A phenylalanine, set between a methionine and a proline, lends its aromatic ring to a loop near the C terminus of the target, a DUF3244 domain-containing protein from Bacteroidota. The binder was an antibody Fv, changed in rounds that each built on the incumbent, the best design so far. All structures and effects on binding were computed, and none has been tested by experiment.

Target sequence: MRHLLIITLLLFSAHSFAQKDIELKKKFLGAYKGTIPSYMMDTGEQIIEVSSTDIFVNITDTDITISIGNNALHGTYEVMFEAKDYFLLDVKIDDQLANERILVYKRGKHISRDGMFPQPLAELSKV

Starting Fv: VH: QVQLQESGPGLVEPSGTLSLTCAVSGGSVGSRSYWTWVRQTPGTGLEWIGEIFFEGFPDYNPSLKSRVTISVDKSKNQFSLKLSSVIAADTAAYYCARIPSNSRSIDYWGQGTLVTVSS VL: DIQMTQSPSSLSASVGDRVSITCRASQNLNASRNWYQQKPGKAPKLLINAFYKLQSGVPSRVSGSGSGTDFTLTISSLQSEDFATYYCQQYYSGTSTFGQGTKVEIK

Numbering runs sequentially along each chain. Binder residues are marked VH or VL, and unmarked residues belong to the target. The starting Fv, the first incumbent, had no reliably modeled placement on the target.

In round 1, VH F53Y/E55P underperformed in silico. The pair added a hydroxyl to one CDR-H2 side chain and replaced a nearby carboxylate with proline, which restricts the backbone. Neither parent nor variant docked convincingly, so no contact could account for the decline.

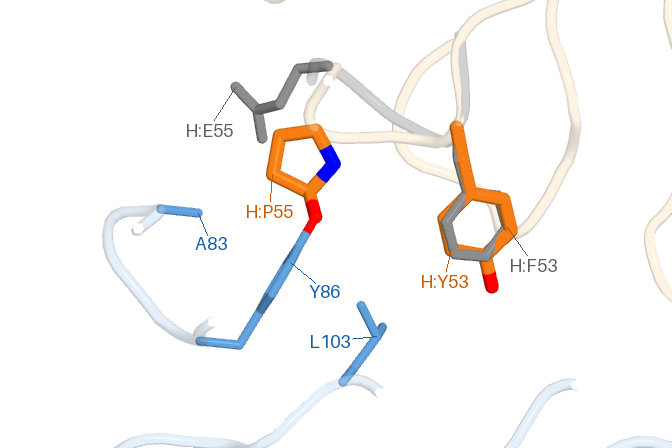
VH F53Y/E55P with Ala83, Tyr86 and Leu103, showing old side chains in gray, new ones in orange and target residues in blue. Here and below, any dashes link polar atoms that lie close in one sampled model; the text follows the consensus of the predictions, so the two can differ.

Round 2 tried VH Y34N, which left predicted stability essentially unchanged. A small amide replaced a phenol in CDR-H1, but the binding mode remained undefined, and the tie revealed little about either side chain.

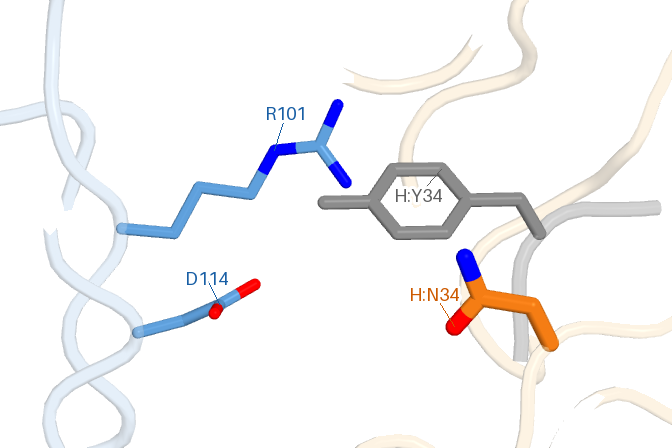
VH Y34N with the target's Arg101 and Asp114.

VL N30W/A50M, in round 3, was predicted to destabilize the complex. Both CDR-L1 and CDR-L2 gained hydrophobic bulk. Such surface generally helps only when it meets a complementary patch, and no dependable fit emerged.

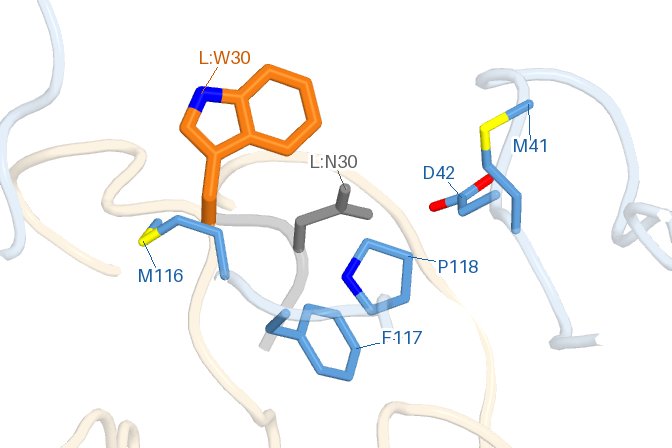
VL N30W with Met41, Asp42, Met116, Phe117 and Pro118.

Round 4 brought VL R33D/F51L and underperformed the incumbent in silico. It reversed a charge in CDR-L1 and exchanged a flat ring for a branched chain in CDR-L2. With the placement still uncertain, neither change could be singled out.

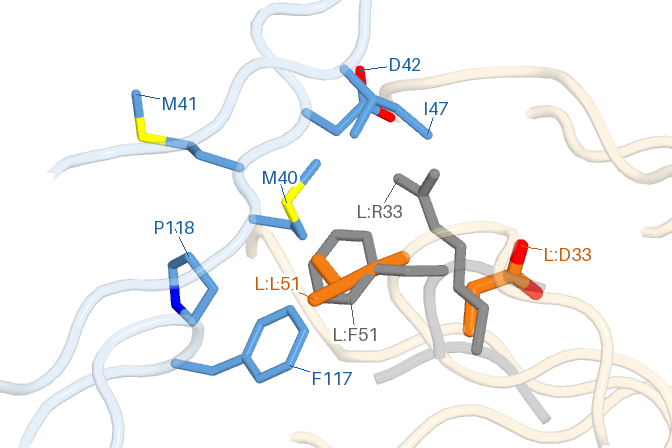
VL R33D/F51L with Met40, Asp42, Ile47, Phe117 and Pro118.

In round 5, VH E55A/F57I performed about as well as the incumbent in silico. Removing an acid and swapping an aromatic residue for an aliphatic one in CDR-H2 were not enough to settle the Fv on the target.

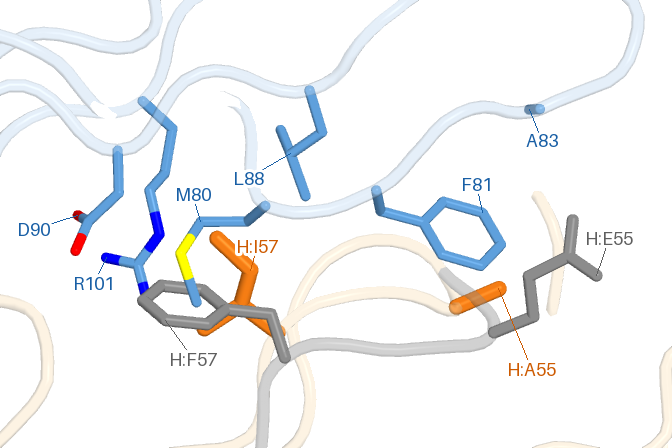
VH E55A/F57I with Met80, Phe81, Leu88, Asp90 and Arg101.

Round 6 combined VH F54W with VL S32F, and the prediction was a less stable complex. The changes enlarged a ring in CDR-H2 and introduced another in CDR-L1. There were again no trustworthy contacts to explain the result.

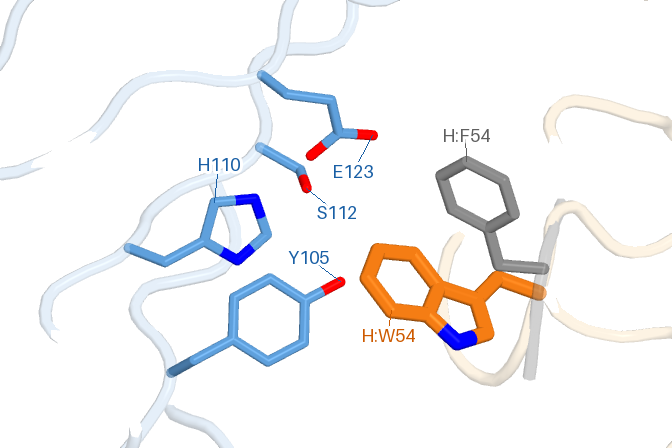
VH F54W with Tyr105, His110, Ser112 and Glu123.

VH Y34P with VL F51Y, in round 7, underperformed in silico. Proline removed both a ring and a backbone amide hydrogen from CDR-H1, while tyrosine made CDR-L2 more polar. Since asparagine had been tolerated at VH 34, loss of that ring alone seemed an unlikely cause, but the docking stayed unresolved.

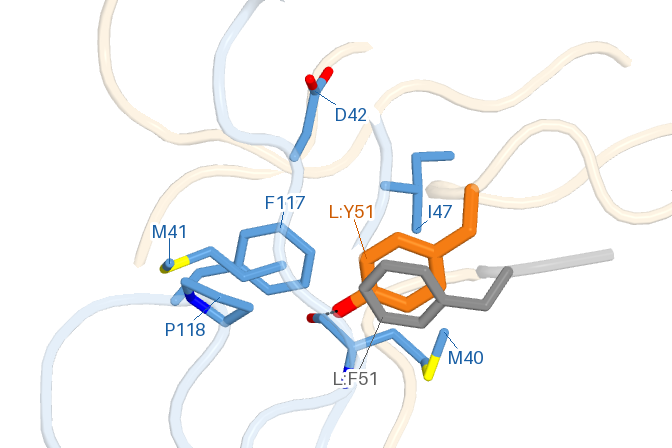
VL F51Y with Met40, Asp42, Ile47, Phe117 and Pro118.

Round 8 paired VH G56W with VL Y52V and was predicted to destabilize the complex. Replacing glycine can deny a loop the backbone angles it needs, and valine lacks the reach and hydroxyl of tyrosine. Without a credible binding mode, these CDR-H2 and CDR-L2 effects remained conjecture. The starting Fv was still the incumbent.

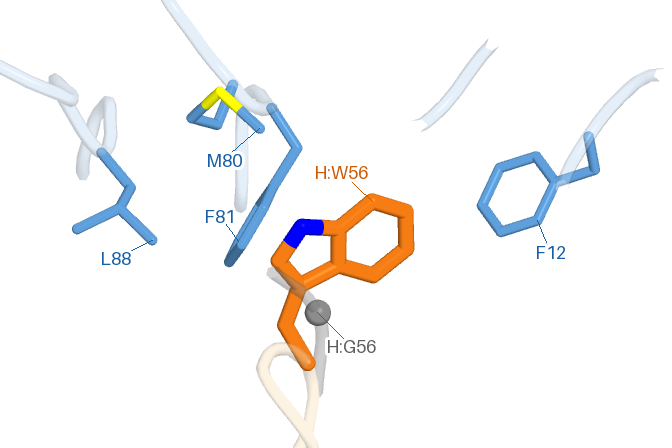
VH G56W with Phe12, Met80, Phe81 and Leu88.

In round 9, VH F57I/S101H outperformed the incumbent in silico and replaced it. The model now gave a well-defined complex. VH Ile57, in CDR-H2, lay against Met80, Leu88, Asp90 and Arg101, a mixed surface whose nonpolar parts suit a compact branched side chain. VH His101, in CDR-H3, rested on Asp114. VH F57I had brought no gain alongside VH E55A, which suggested that the histidine mattered, although it was not tested alone.

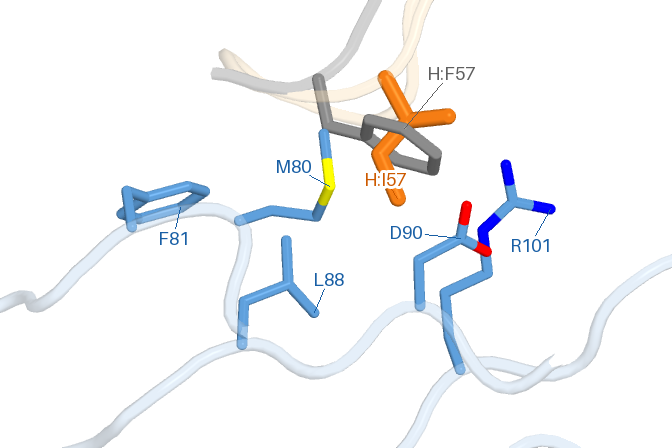
VH F57I with Met80, Phe81, Leu88, Asp90 and Arg101.

Round 10 tested VL K53I, which was predicted to destabilize the complex. VL Lys53, in CDR-L2, had made no persistent contact with the target, yet the variant lost its defined placement. The contacts did not explain this, though an indirect effect on the loop or its charge was possible.

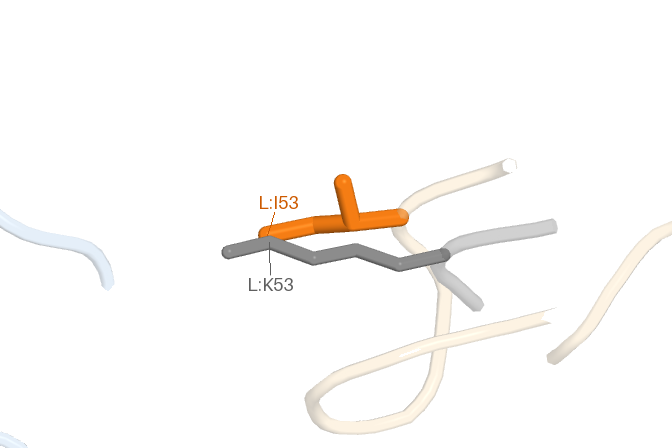
VL K53I, with no target residue close enough to be drawn.

VH F53G, in round 11, underperformed in silico. VH Phe53 had leaned on Arg101, whose long chain and flat guanidinium group make a good partner for an aromatic ring. Glycine removed that surface and probably loosened CDR-H2, and the Fv no longer docked reliably.

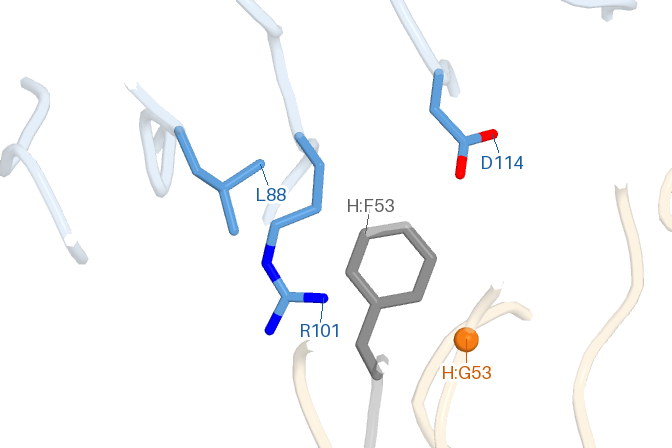
VH F53G with Leu88, Arg101 and Asp114.

Round 12 introduced VL G94Y, which was predicted to stabilize the complex and was carried forward. The CDR-L3 glycine had made no lasting contact. VL Tyr94 packed against Arg101 and Asp114 and formed a hydrogen bond to the aspartate. Tyrosine suits such neighboring charges, offering a ring to the arginine and a hydroxyl to the carboxylate. The Fv also shifted, bringing VH Ile57 against Phe81, so some of the gain may have arisen away from the changed residue.

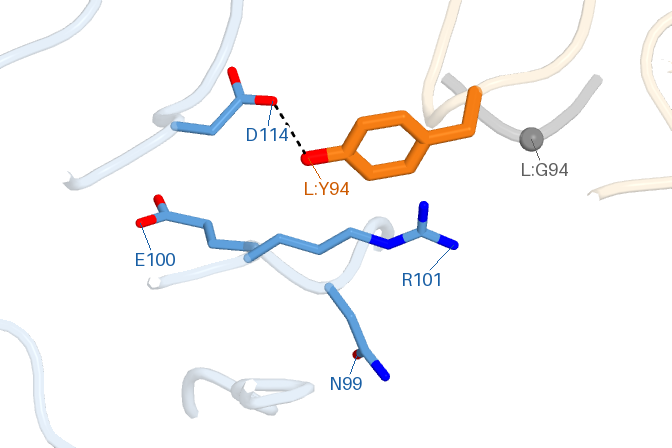
VL G94Y with Asn99, Glu100, Arg101 and Asp114.

With VH R104K, round 13 made little difference to predicted stability. VH Arg104, in CDR-H3, had formed a salt bridge with Asp114, hydrogen-bonded to the backbone of Gly115 and packed on Phe117. Lysine kept only the salt bridge. The tie suggested that charge pairing was the main contribution of this position, and the incumbent kept its arginine.

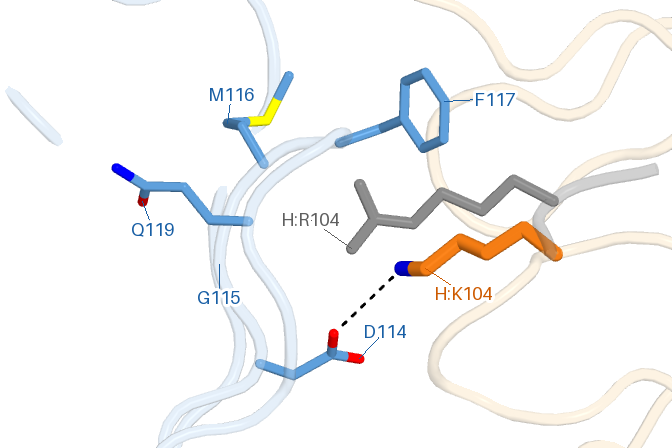
VH R104K with Asp114, Gly115, Met116, Phe117 and Gln119.

Round 14 joined VH R32H to VL L29K and underperformed by a wide margin in silico. VH Arg32, in CDR-H1, had lain against Leu121, whereas VL Leu29, in CDR-L1, had only grazed Leu97. The variant had no convincing placement. Histidine may have lacked the reach of arginine, or lysine may have disturbed CDR-L1 at a position that often points inward. The pair could not separate these explanations.

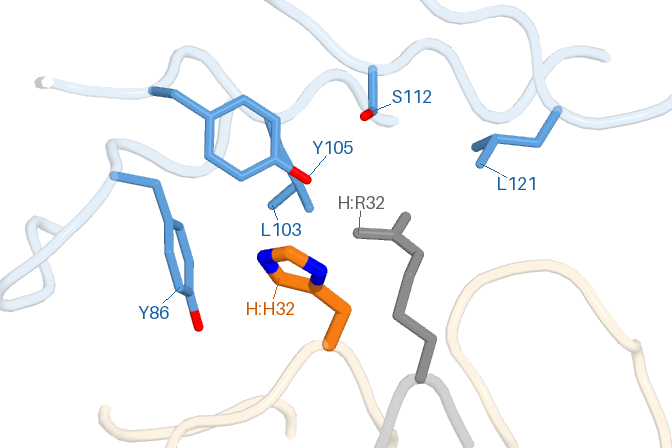
VH R32H with Tyr86, Leu103, Tyr105, Ser112 and Leu121.

In round 15, VH R32K/E55W was predicted to stabilize the complex greatly and became the incumbent. VH Lys32 preserved the contact with Leu121. VH Glu55 had merely brushed Phe81 and Tyr86, but VH Trp55 spread across Leu103, Asp114 and Leu121 and made a backbone hydrogen bond with Tyr86. A broad indole can cover leucines that a carboxylate serves poorly, so tryptophan was the likelier source of the gain, though the two changes were not isolated.

The interface adjusted elsewhere too. VH Arg104 gained a hydrogen bond to the backbone of Gln119, and VL Tyr52 gained one to Asp42. VH His101 gave up its packing on Asp114, and in this design it hydrogen-bonded to that residue and lay on Pro120 and Leu121.

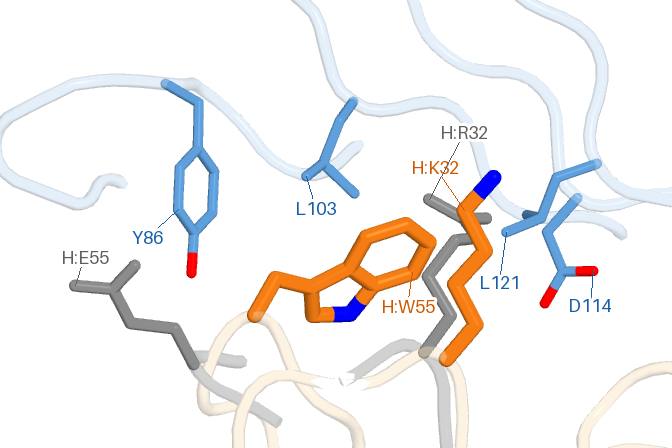
VH R32K/E55W with Tyr86, Leu103, Asp114 and Leu121.

VH K32W/D59Q, in round 16, was predicted to destabilize the complex severely. VH Lys32 had packed on Leu121, and VH Asp59, in CDR-H2, had formed a salt bridge with Arg101. Neutral glutamine could not reproduce that charge pair, and a rigid indole may have fitted poorly where flexible arginine and lysine had both been accommodated. Either change could have cost the variant its defined binding mode.

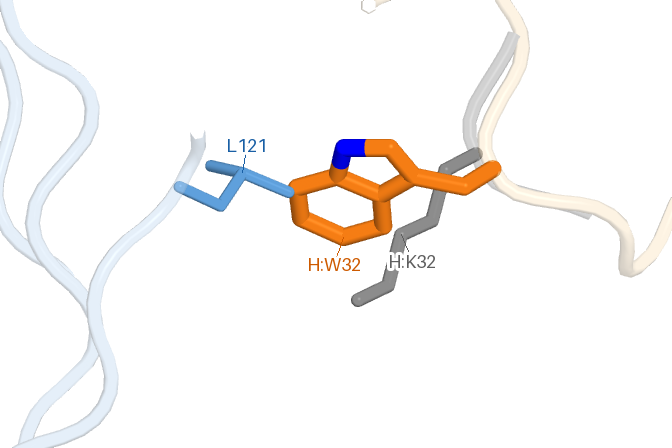
VH K32W with the target's Leu121.

Round 17 restored two starting residues through VH W55E/H101S, and it markedly underperformed the incumbent in silico. The contacts of VH Trp55 with Tyr86, Leu103, Asp114 and Leu121 gave way to a glutamate near Asp85, where like charges would be expected to repel. VH Ser101 only skimmed Asp114 and Leu121, lacking the histidine's hydrogen bond and its packing on Pro120. VL Tyr94 also lost its hydrogen bond to Asp114.

New contacts appeared, with VH Lys32 hydrogen-bonding to Tyr105, VH Phe53 meeting Leu103 and VH Phe54 meeting Tyr86, but they evidently did not compensate. The result supported the tryptophan and histidine jointly, without apportioning the credit.

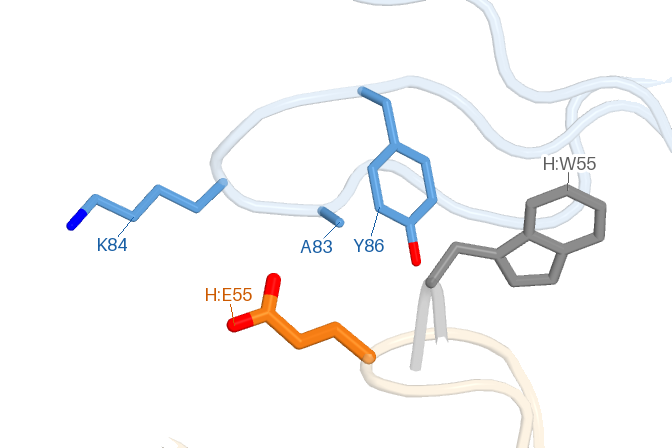
VH W55E with Ala83, Lys84 and Tyr86.

The best design overall was that of round 15, carrying VH R32K/E55W/F57I/S101H and VL G94Y. It far outperformed the starting Fv in silico, and its interface was modeled with confidence.

Final Fv: VH: QVQLQESGPGLVEPSGTLSLTCAVSGGSVGSKSYWTWVRQTPGTGLEWIGEIFFWGIPDYNPSLKSRVTISVDKSKNQFSLKLSSVIAADTAAYYCARIPHNSRSIDYWGQGTLVTVSS VL: DIQMTQSPSSLSASVGDRVSITCRASQNLNASRNWYQQKPGKAPKLLINAFYKLQSGVPSRVSGSGSGTDFTLTISSLQSEDFATYYCQQYYSYTSTFGQGTKVEIK

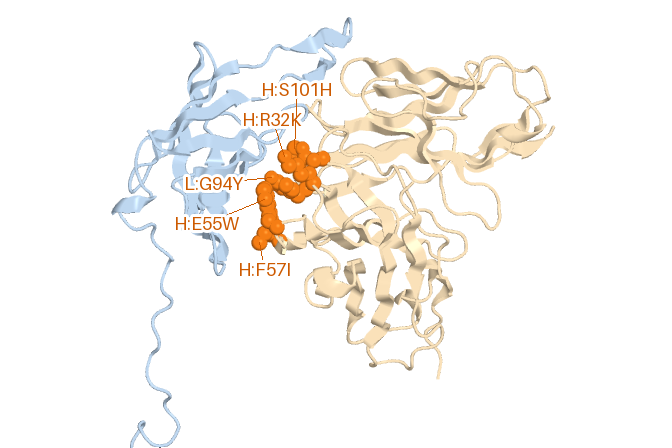
The whole final complex, with the target in pale blue, the binder in pale orange and side chains that differ from the start as orange spheres.

The predictions favored a binder that addressed two charged strand residues and covered the nonpolar surface around them. Asp114 took a cation at VH 104, where arginine and lysine served about equally, and hydrogen bonds from VH Tyr34, VH His101 and VL Tyr94. Arg101 was matched by an acid at VH 59 and the ring of VL Tyr94. Around these, the models favored a large aromatic at VH 55 over Leu103 and Leu121, a branched aliphatic at VH 57 against Phe81 and Leu88, and a long, flexible side chain at VH 32 beside Leu121.

Unchanged VL residues completed the modeled interface, although their individual worth was not established. The loop's Phe117 was met by small side chains at VL Ser32 and VL Ala50 and by the ring of VL Phe51, which also reached Met40 and Pro118. VL Tyr52 engaged Asp42 and Ile47, and VL Tyr92 covered Ala98 and Met116.

The predictions argued against glycine at VH 53 and isoleucine at VL 53. Evidence from paired changes also cautioned against an acid at VH 55, serine at VH 101, a ring at VH 32 and loss of the charge at VH 59. Added bulk was favored where it met a matching surface, as with tyrosine against Arg101 and Asp114 or tryptophan against the leucines.